The target is a 2Fe-2S ferredoxin-type domain-containing protein from Blastocystis hominis.

Target sequence: MAFLLRSVPLLTKRTCYSVFTRQFGVEFKLHSVADEDTIDVEADKGLTLLDVCQNEGVDVTAVCGGGGSCGSCNVILPQDLFDALPPAKEQEAELLNTVVFGRKPTSRLACCVKISEKFAGKTIEVPLPL

Starting minibinder sequence: GPSKKENEEIYKVEAETFDAVIDSLKNGSKKYLDYKAKAYNLMIKAGYVKEARRLARMFTYQAQKGNVAMVRKLKEIHKREMKKILGL

The structures here are computed rather than measured, so read every effect on binding as a prediction.

## Trial 1: Positions 74 and 77

We begin with two binder mutations, leucine 74 to phenylalanine and isoleucine 77 to methionine. The pair is computed to be roughly neutral, so the starting design remains the best design so far.

Both positions sit in the binder's fourth helix. Phe74 rests against the target's Asn55, just as leucine did. Ile77 only grazes the target's Glu42 and Glu56, and methionine settles more fully against Glu42. These side chains have no charge to offer the glutamates, which may be why the closer fit earns nothing.

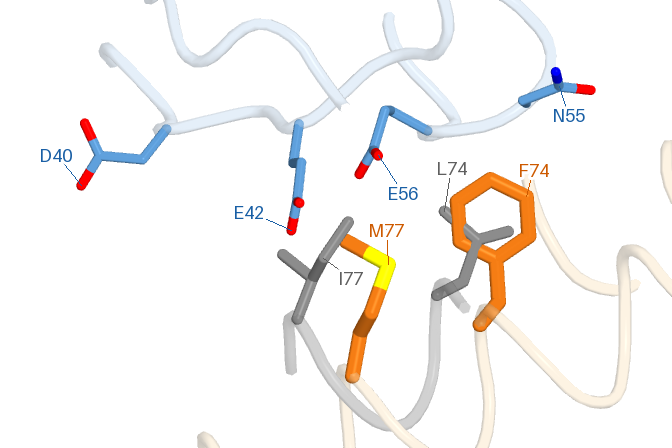
Leucine 74 to phenylalanine and isoleucine 77 to methionine near the target's Asp40, Glu42, Asn55 and Glu56, with old side chains gray, new ones orange and target residues blue. Throughout, dashed lines are the polar contacts of just the one model drawn; the discussion ignores those that don't recur across predictions.

## Trial 2: Positions 57 and 77

Now take arginine 57 to tyrosine, together with isoleucine 77 to valine. The computed effect is unfavorable, and we keep neither.

Arg57, in the binder's third helix, forms a salt bridge with the target's Asp35, hydrogen-bonds to the backbone of Gly57, and lies against that glycine and Asp59. Tyrosine cannot make a salt bridge, and valine shortens a side chain that was hardly reaching the target. The variant cannot be placed reliably, so the lost charge is only a plausible explanation.

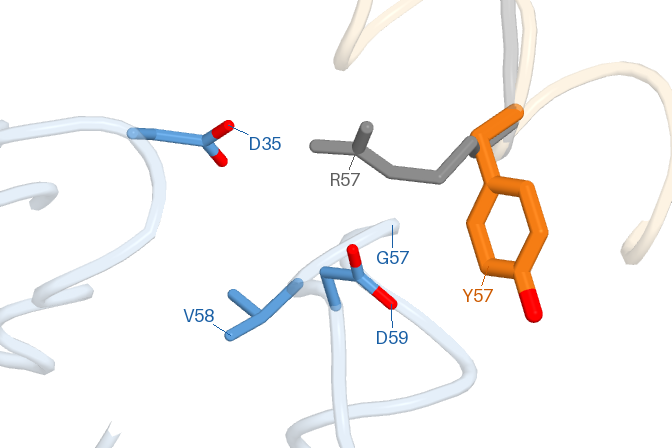
Arginine 57 to tyrosine, overlaid on the earlier design's pose, with the target's Asp35, Gly57, Val58 and Asp59.

## Trial 3: Positions 54 and 77

Changing arginine 54 to glutamine and isoleucine 77 to histidine is computed to be unfavorable.

The binder's Arg54, also in the third helix, lies along the target's Ile39 and Gly57 and holds Glu56 through both a salt bridge and a backbone hydrogen bond. Glutamine can donate hydrogen bonds, but it is shorter and uncharged. That could explain the result, although the variant's position is uncertain and histidine may share the responsibility.

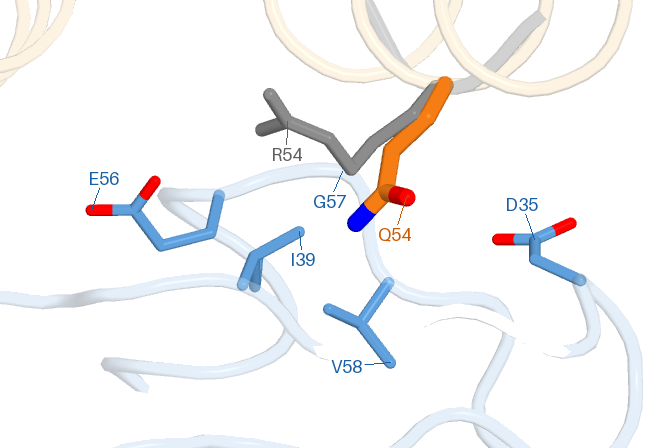
Arginine 54 to glutamine, overlaid on the earlier design's pose, with the target's Asp35, Ile39, Glu56, Gly57 and Val58.

## Trial 4: Positions 50 and 81

This trial exchanges charges: lysine 50 to glutamate and glutamate 81 to lysine. The exchange is computed to be unfavorable.

In the third helix, Lys50 hydrogen-bonds to the backbone of the target's Glu36 and leans on Asp37. In the fourth, Glu81 sits near the target's Asp40, negative beside negative. Lysine at 81 might relieve that repulsion, while glutamate at 50 would bring a new negative charge to acidic neighbors. We have no dependable model of the complex and cannot separate the two effects.

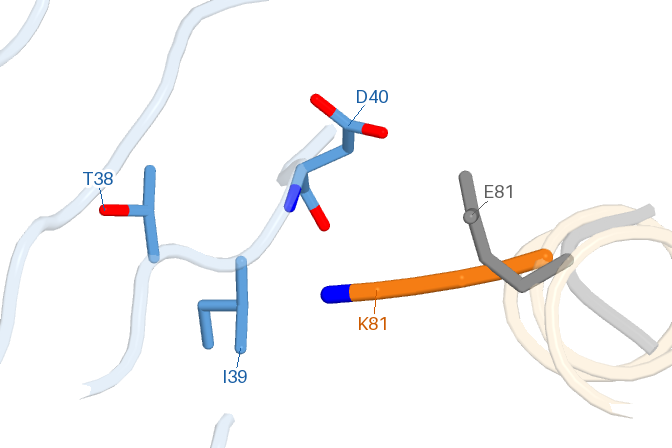
Glutamate 81 to lysine, overlaid on the earlier design's pose, with the target's Thr38, Ile39 and Asp40.

## Trial 5: Positions 36 and 62

For lysine 36 to methionine with glutamine 62 to leucine, the computed outcome is unfavorable.

Lys36, in the binder's second helix, has no lasting contact with the target. Gln62, in the third, hydrogen-bonds to the target's Asn55, which leucine's side chain cannot do. But the variant finds no convincing position on the target, and with both mutations present we cannot say that this bond is the cause.

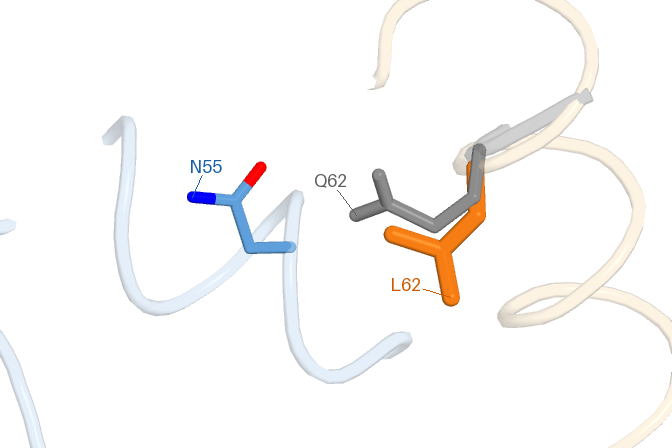
Glutamine 62 to leucine, overlaid on the earlier design's pose, with the target's Asn55.

## Trial 6: Position 70

Here is a single mutation, methionine 70 to histidine. It is computed to be unfavorable.

Met70 extends from the binder's fourth helix to rest on the target's Asn55. Histidine replaces that flexible, nonpolar chain with a rigid, polar ring. Perhaps the ring fits the spot less easily, but the modeled complex is too uncertain to show it.

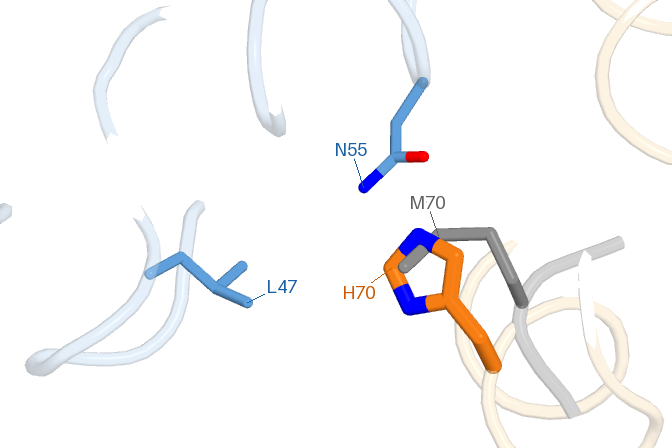
Methionine 70 to histidine, with the target's Leu47 and Asn55.

## Trial 7: Position 50

Lysine 50 to arginine, on its own, comes out as unfavorable in the computation. We still hold the starting design.

The positive charge is preserved, yet the binder can no longer be positioned with confidence. Lysine reaches the backbone of the target's Glu36 with a compact amino group, whereas arginine ends in a broad, flat one. I would infer that shape matters here as well as charge.

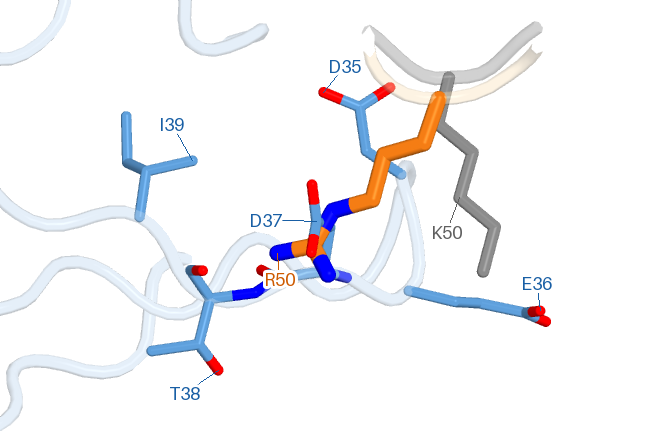
Lysine 50 to arginine, overlaid on the earlier design's pose, with target residues Asp35 through Ile39.

## Trial 8: Position 77

Next comes isoleucine 77 to arginine. This is computed to be strongly favorable, and the variant becomes the best design so far.

Where isoleucine merely brushed the target's Glu42 and Glu56, arginine forms a salt bridge with Glu56. Because this is the only mutation, we can credit it with the gain. The likely reason is that a long, positive side chain can both reach and complement this acidic patch. The methionine, valine and histidine tried here all lacked that combination.

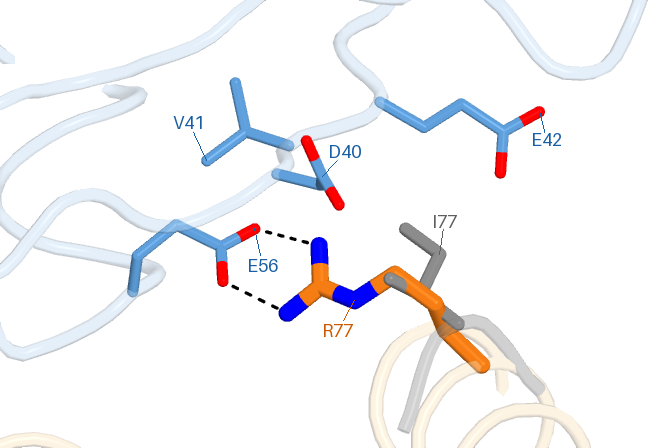
Isoleucine 77 to arginine, with the target's Asp40, Val41, Glu42 and Glu56.

## Trial 9: Positions 50 and 58

With Arg77 carried forward, we try lysine 50 to arginine and methionine 58 to leucine. Together they are computed to be strongly unfavorable.

The binder's residue 50 shifts its contact from the target's Asp37 to Glu36. At 58, in the third helix, leucine lies against the target's Glu56 as methionine did. These modest differences do not explain so large a loss. Arginine at 50 was unfavorable alone, so we cannot pin this on leucine.

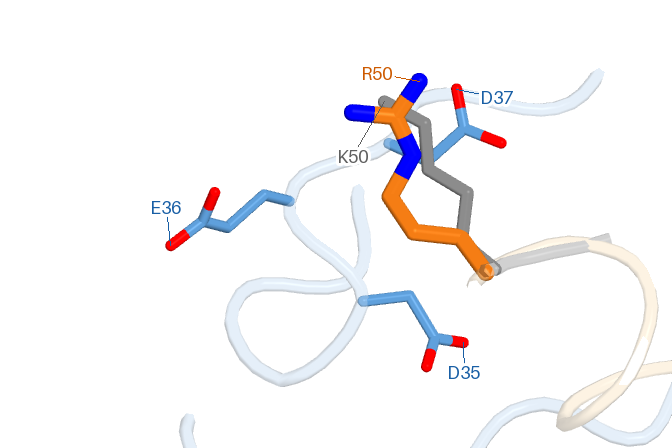
Lysine 50 to arginine, with the target's Asp35, Glu36 and Asp37.

## Trial 10: Positions 62 and 77

What about glutamine 62 to asparagine, with arginine 77 to isoleucine? The computed result is unfavorable by a wide margin.

The shorter Asn62 keeps a hydrogen bond to the backbone of the target's Asn55 but loses the one to its side chain. Ile77 gives up the Glu56 salt bridge and scarcely reaches Glu42, while the binder's Leu74 gains contact with Asn55. Given trial 8, removing the arginine probably accounts for much of the loss.

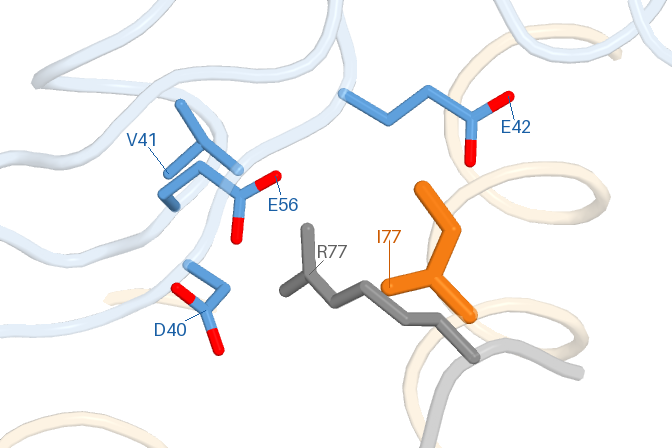
Arginine 77 to isoleucine, with the target's Asp40, Val41, Glu42 and Glu56.

## Trial 11: Positions 58 and 73

Methionine 58 to tyrosine and lysine 73 to tyrosine are jointly computed to be highly unfavorable.

Met58 lies against the target's Glu56, and Lys73, in the binder's fourth helix, forms a salt bridge with Asp44. One tyrosine could crowd the interface, and the other removes a positive charge. Either might matter, and there is no trustworthy bound arrangement to help us choose.

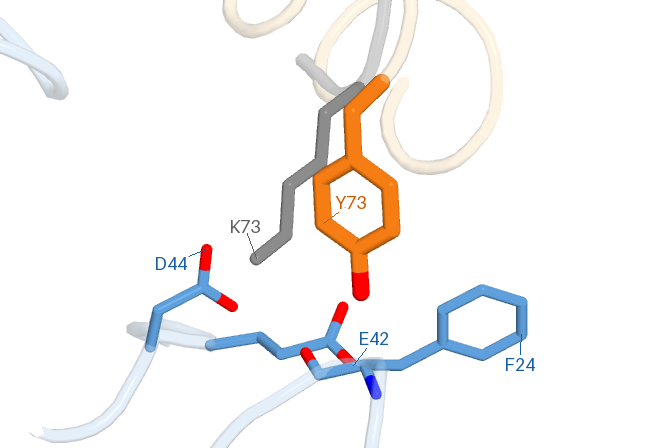
Lysine 73 to tyrosine, overlaid on the earlier design's pose, with the target's Phe24, Glu42 and Asp44.

## Trial 12: Positions 6 and 81

Now consider glutamate 6 to aspartate and glutamate 81 to arginine. This pair is computed to be favorable, and both enter the best design so far.

Position 6, in the binder's first helix, makes no persistent target contact with either side chain. Glu81 also had none in the preceding best design, but Arg81 hydrogen-bonds to the backbone of the target's Asp40 and forms a salt bridge with Glu56.

Watch the neighbors, too. The binder's Arg77 moves its salt bridge from Glu56 to Glu42, so each arginine has its own glutamate. Leu74 gains contact with the target's Asn55 as Tyr61 loses it. The contacts point toward Arg81 as the source of the gain, though it is never tested alone.

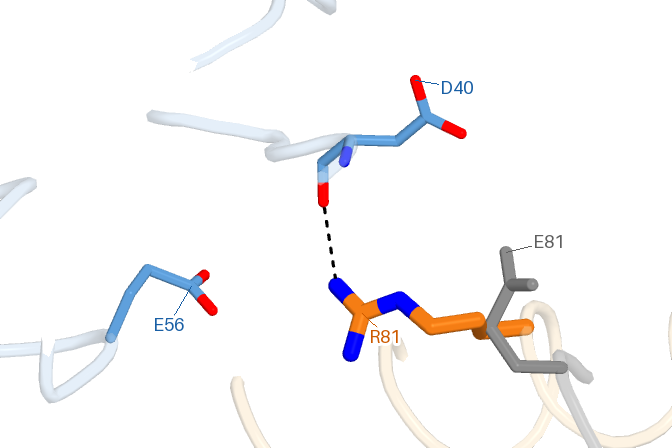
Glutamate 81 to arginine, with the target's Asp40 and Glu56.

## Trial 13: Positions 62 and 66

The mutations here are glutamine 62 to leucine and glycine 66 to serine. Their computed effect is favorable, and we carry both forward.

Leucine surrenders glutamine's hydrogen bonds to the target's Asn55 and only skims that residue. Position 66, in a binder loop, has no regular target contact before or after. Elsewhere, the binder's Arg54 settles against Glu56, Tyr61 returns to Asn55 as Met70 leaves it, and Arg77 gains a hydrogen bond to the backbone of the target's Gln23.

A small resettling of the interface may explain the gain, but we cannot credit either mutation separately. Leu62 also appeared in unfavorable trial 5, with a different partner and background, so its hydrogen-bonding predecessor is evidently not always needed.

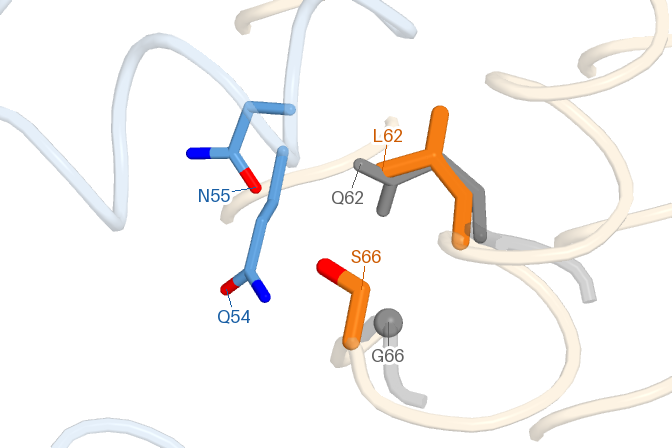
Glutamine 62 to leucine and glycine 66 to serine, with the target's Gln54 and Asn55.

## Trial 14: Position 58

Taken alone, methionine 58 to phenylalanine is computed to be strongly unfavorable.

The ring keeps contact with the target's Glu56 and adds Asn55, but the binder's Arg54 loses its salt bridge to Glu56. So touching more of the target does not ensure a better design. Methionine's slender, flexible chain may leave room for the surrounding charge pairs, which would also fit the poor results of the variants carrying leucine or tyrosine here.

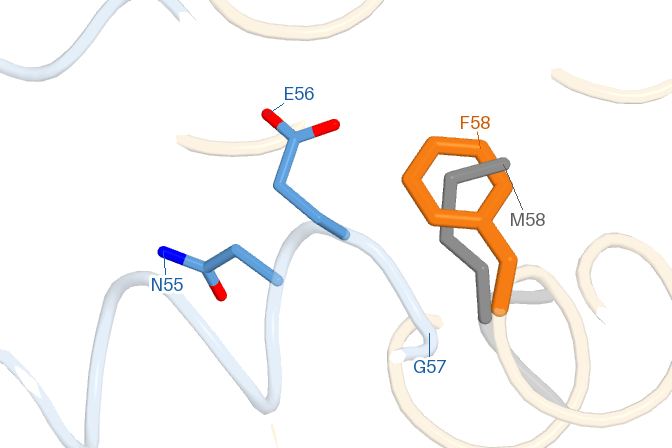
Methionine 58 to phenylalanine, with the target's Asn55, Glu56 and Gly57.

## Trial 15: Positions 4 and 55

Lysine 4 to leucine, paired with leucine 55 to serine, leaves computed binding essentially unchanged. The best design so far stays in place.

Neither position, in the binder's first and third helices respectively, engages the target consistently before or after. The binder's Arg54 does lose its salt bridge and backbone hydrogen bond to Glu56, but it picks up a salt bridge with the target's Asp37. The new partner may compensate for the old.

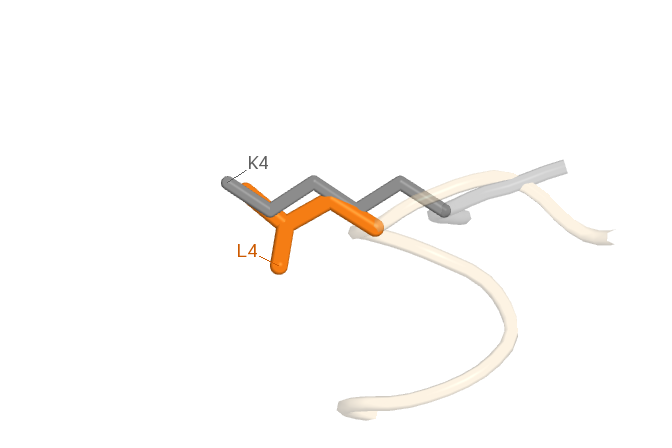
Lysine 4 to leucine, with no target residue close enough to be drawn.

## Trial 16: Positions 58 and 80

We turn to methionine 58 to tyrosine with arginine 80 to lysine. The computation finds this heavily unfavorable.

Arg80, in the binder's fourth helix, lies against the target's Phe24 and forms a salt bridge with Glu42. Lysine keeps the charge but lacks arginine's reach and flat face. Tyrosine, meanwhile, puts a ring beside Glu56, where phenylalanine was costly alone. The variant's placement is unresolved, and the ring could be enough to explain the loss.

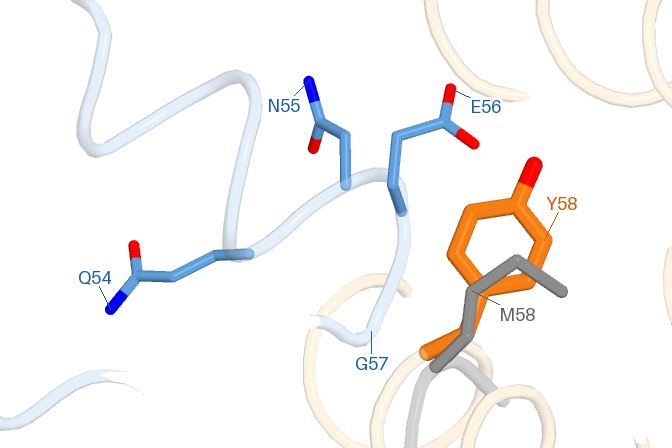
Methionine 58 to tyrosine, with the target's Gln54, Asn55, Glu56 and Gly57.

## Trial 17: Positions 50 and 81

Lysine 50 to leucine and arginine 81 to alanine give a large, unfavorable computed change.

Lys50 hydrogen-bonds to the backbone of the target's Glu36 and touches Asp37. Arg81 bonds to the backbone of Asp40 and pairs with Glu56. Neither new side chain can supply those polar interactions. Their loss is a reasonable explanation, but no reliable complex emerges to show which matters more.

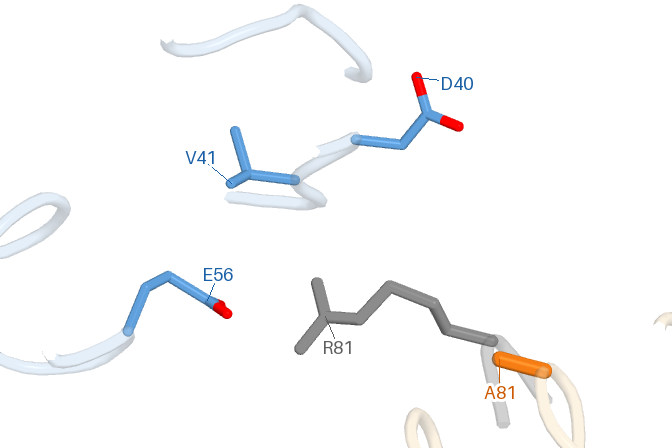
Arginine 81 to alanine, overlaid on the earlier design's pose, with the target's Asp40, Val41 and Glu56.

## The design and its target

The best design overall is the one from trial 13. It carries Asp6, Leu62, Ser66, Arg77 and Arg81, has a confidently modeled interface, and is computed to be far more favorable than the start.

Final sequence: GPSKKDNEEIYKVEAETFDAVIDSLKNGSKKYLDYKAKAYNLMIKAGYVKEARRLARMFTYLAQKSNVAMVRKLKERHKRRMKKILGL

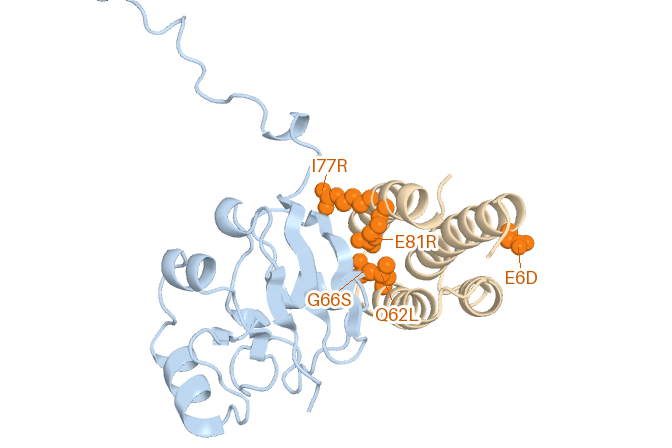
The whole final complex, with the target pale blue, the binder pale orange and side chains that differ from the start as orange spheres.

So what does this target want? The predictions favor long, positive side chains spread across its acidic surface. From the binder's third helix, Lys50 meets the target's Glu36 and Asp37, Arg54 pairs with Glu56, and Arg57 with Asp35. From the fourth, Lys73 pairs with Asp44, Arg77 with Glu42 and Asp44, Arg80 with Glu42, and Arg81 with Glu56. Several also hydrogen-bond to the target's backbone. The clearest evidence is for arginine at 77.

Among those charges, the predictions favor flexible methionines at binder positions 58 and 70, against the target's Glu56 and Leu47. Tyr61 hydrogen-bonds to Gln54 and, like Leu74, rests on Asn55. Position 62 can do without a polar side chain, at least alongside Ser66.

The predictions argue against an aromatic ring at 58, histidine at 70 and arginine in place of lysine at 50. They also discourage stripping positive charge from the interface, although that evidence comes from paired mutations. Above all, they favor new contacts that complement the target's acidic residues while leaving the neighboring charges with partners.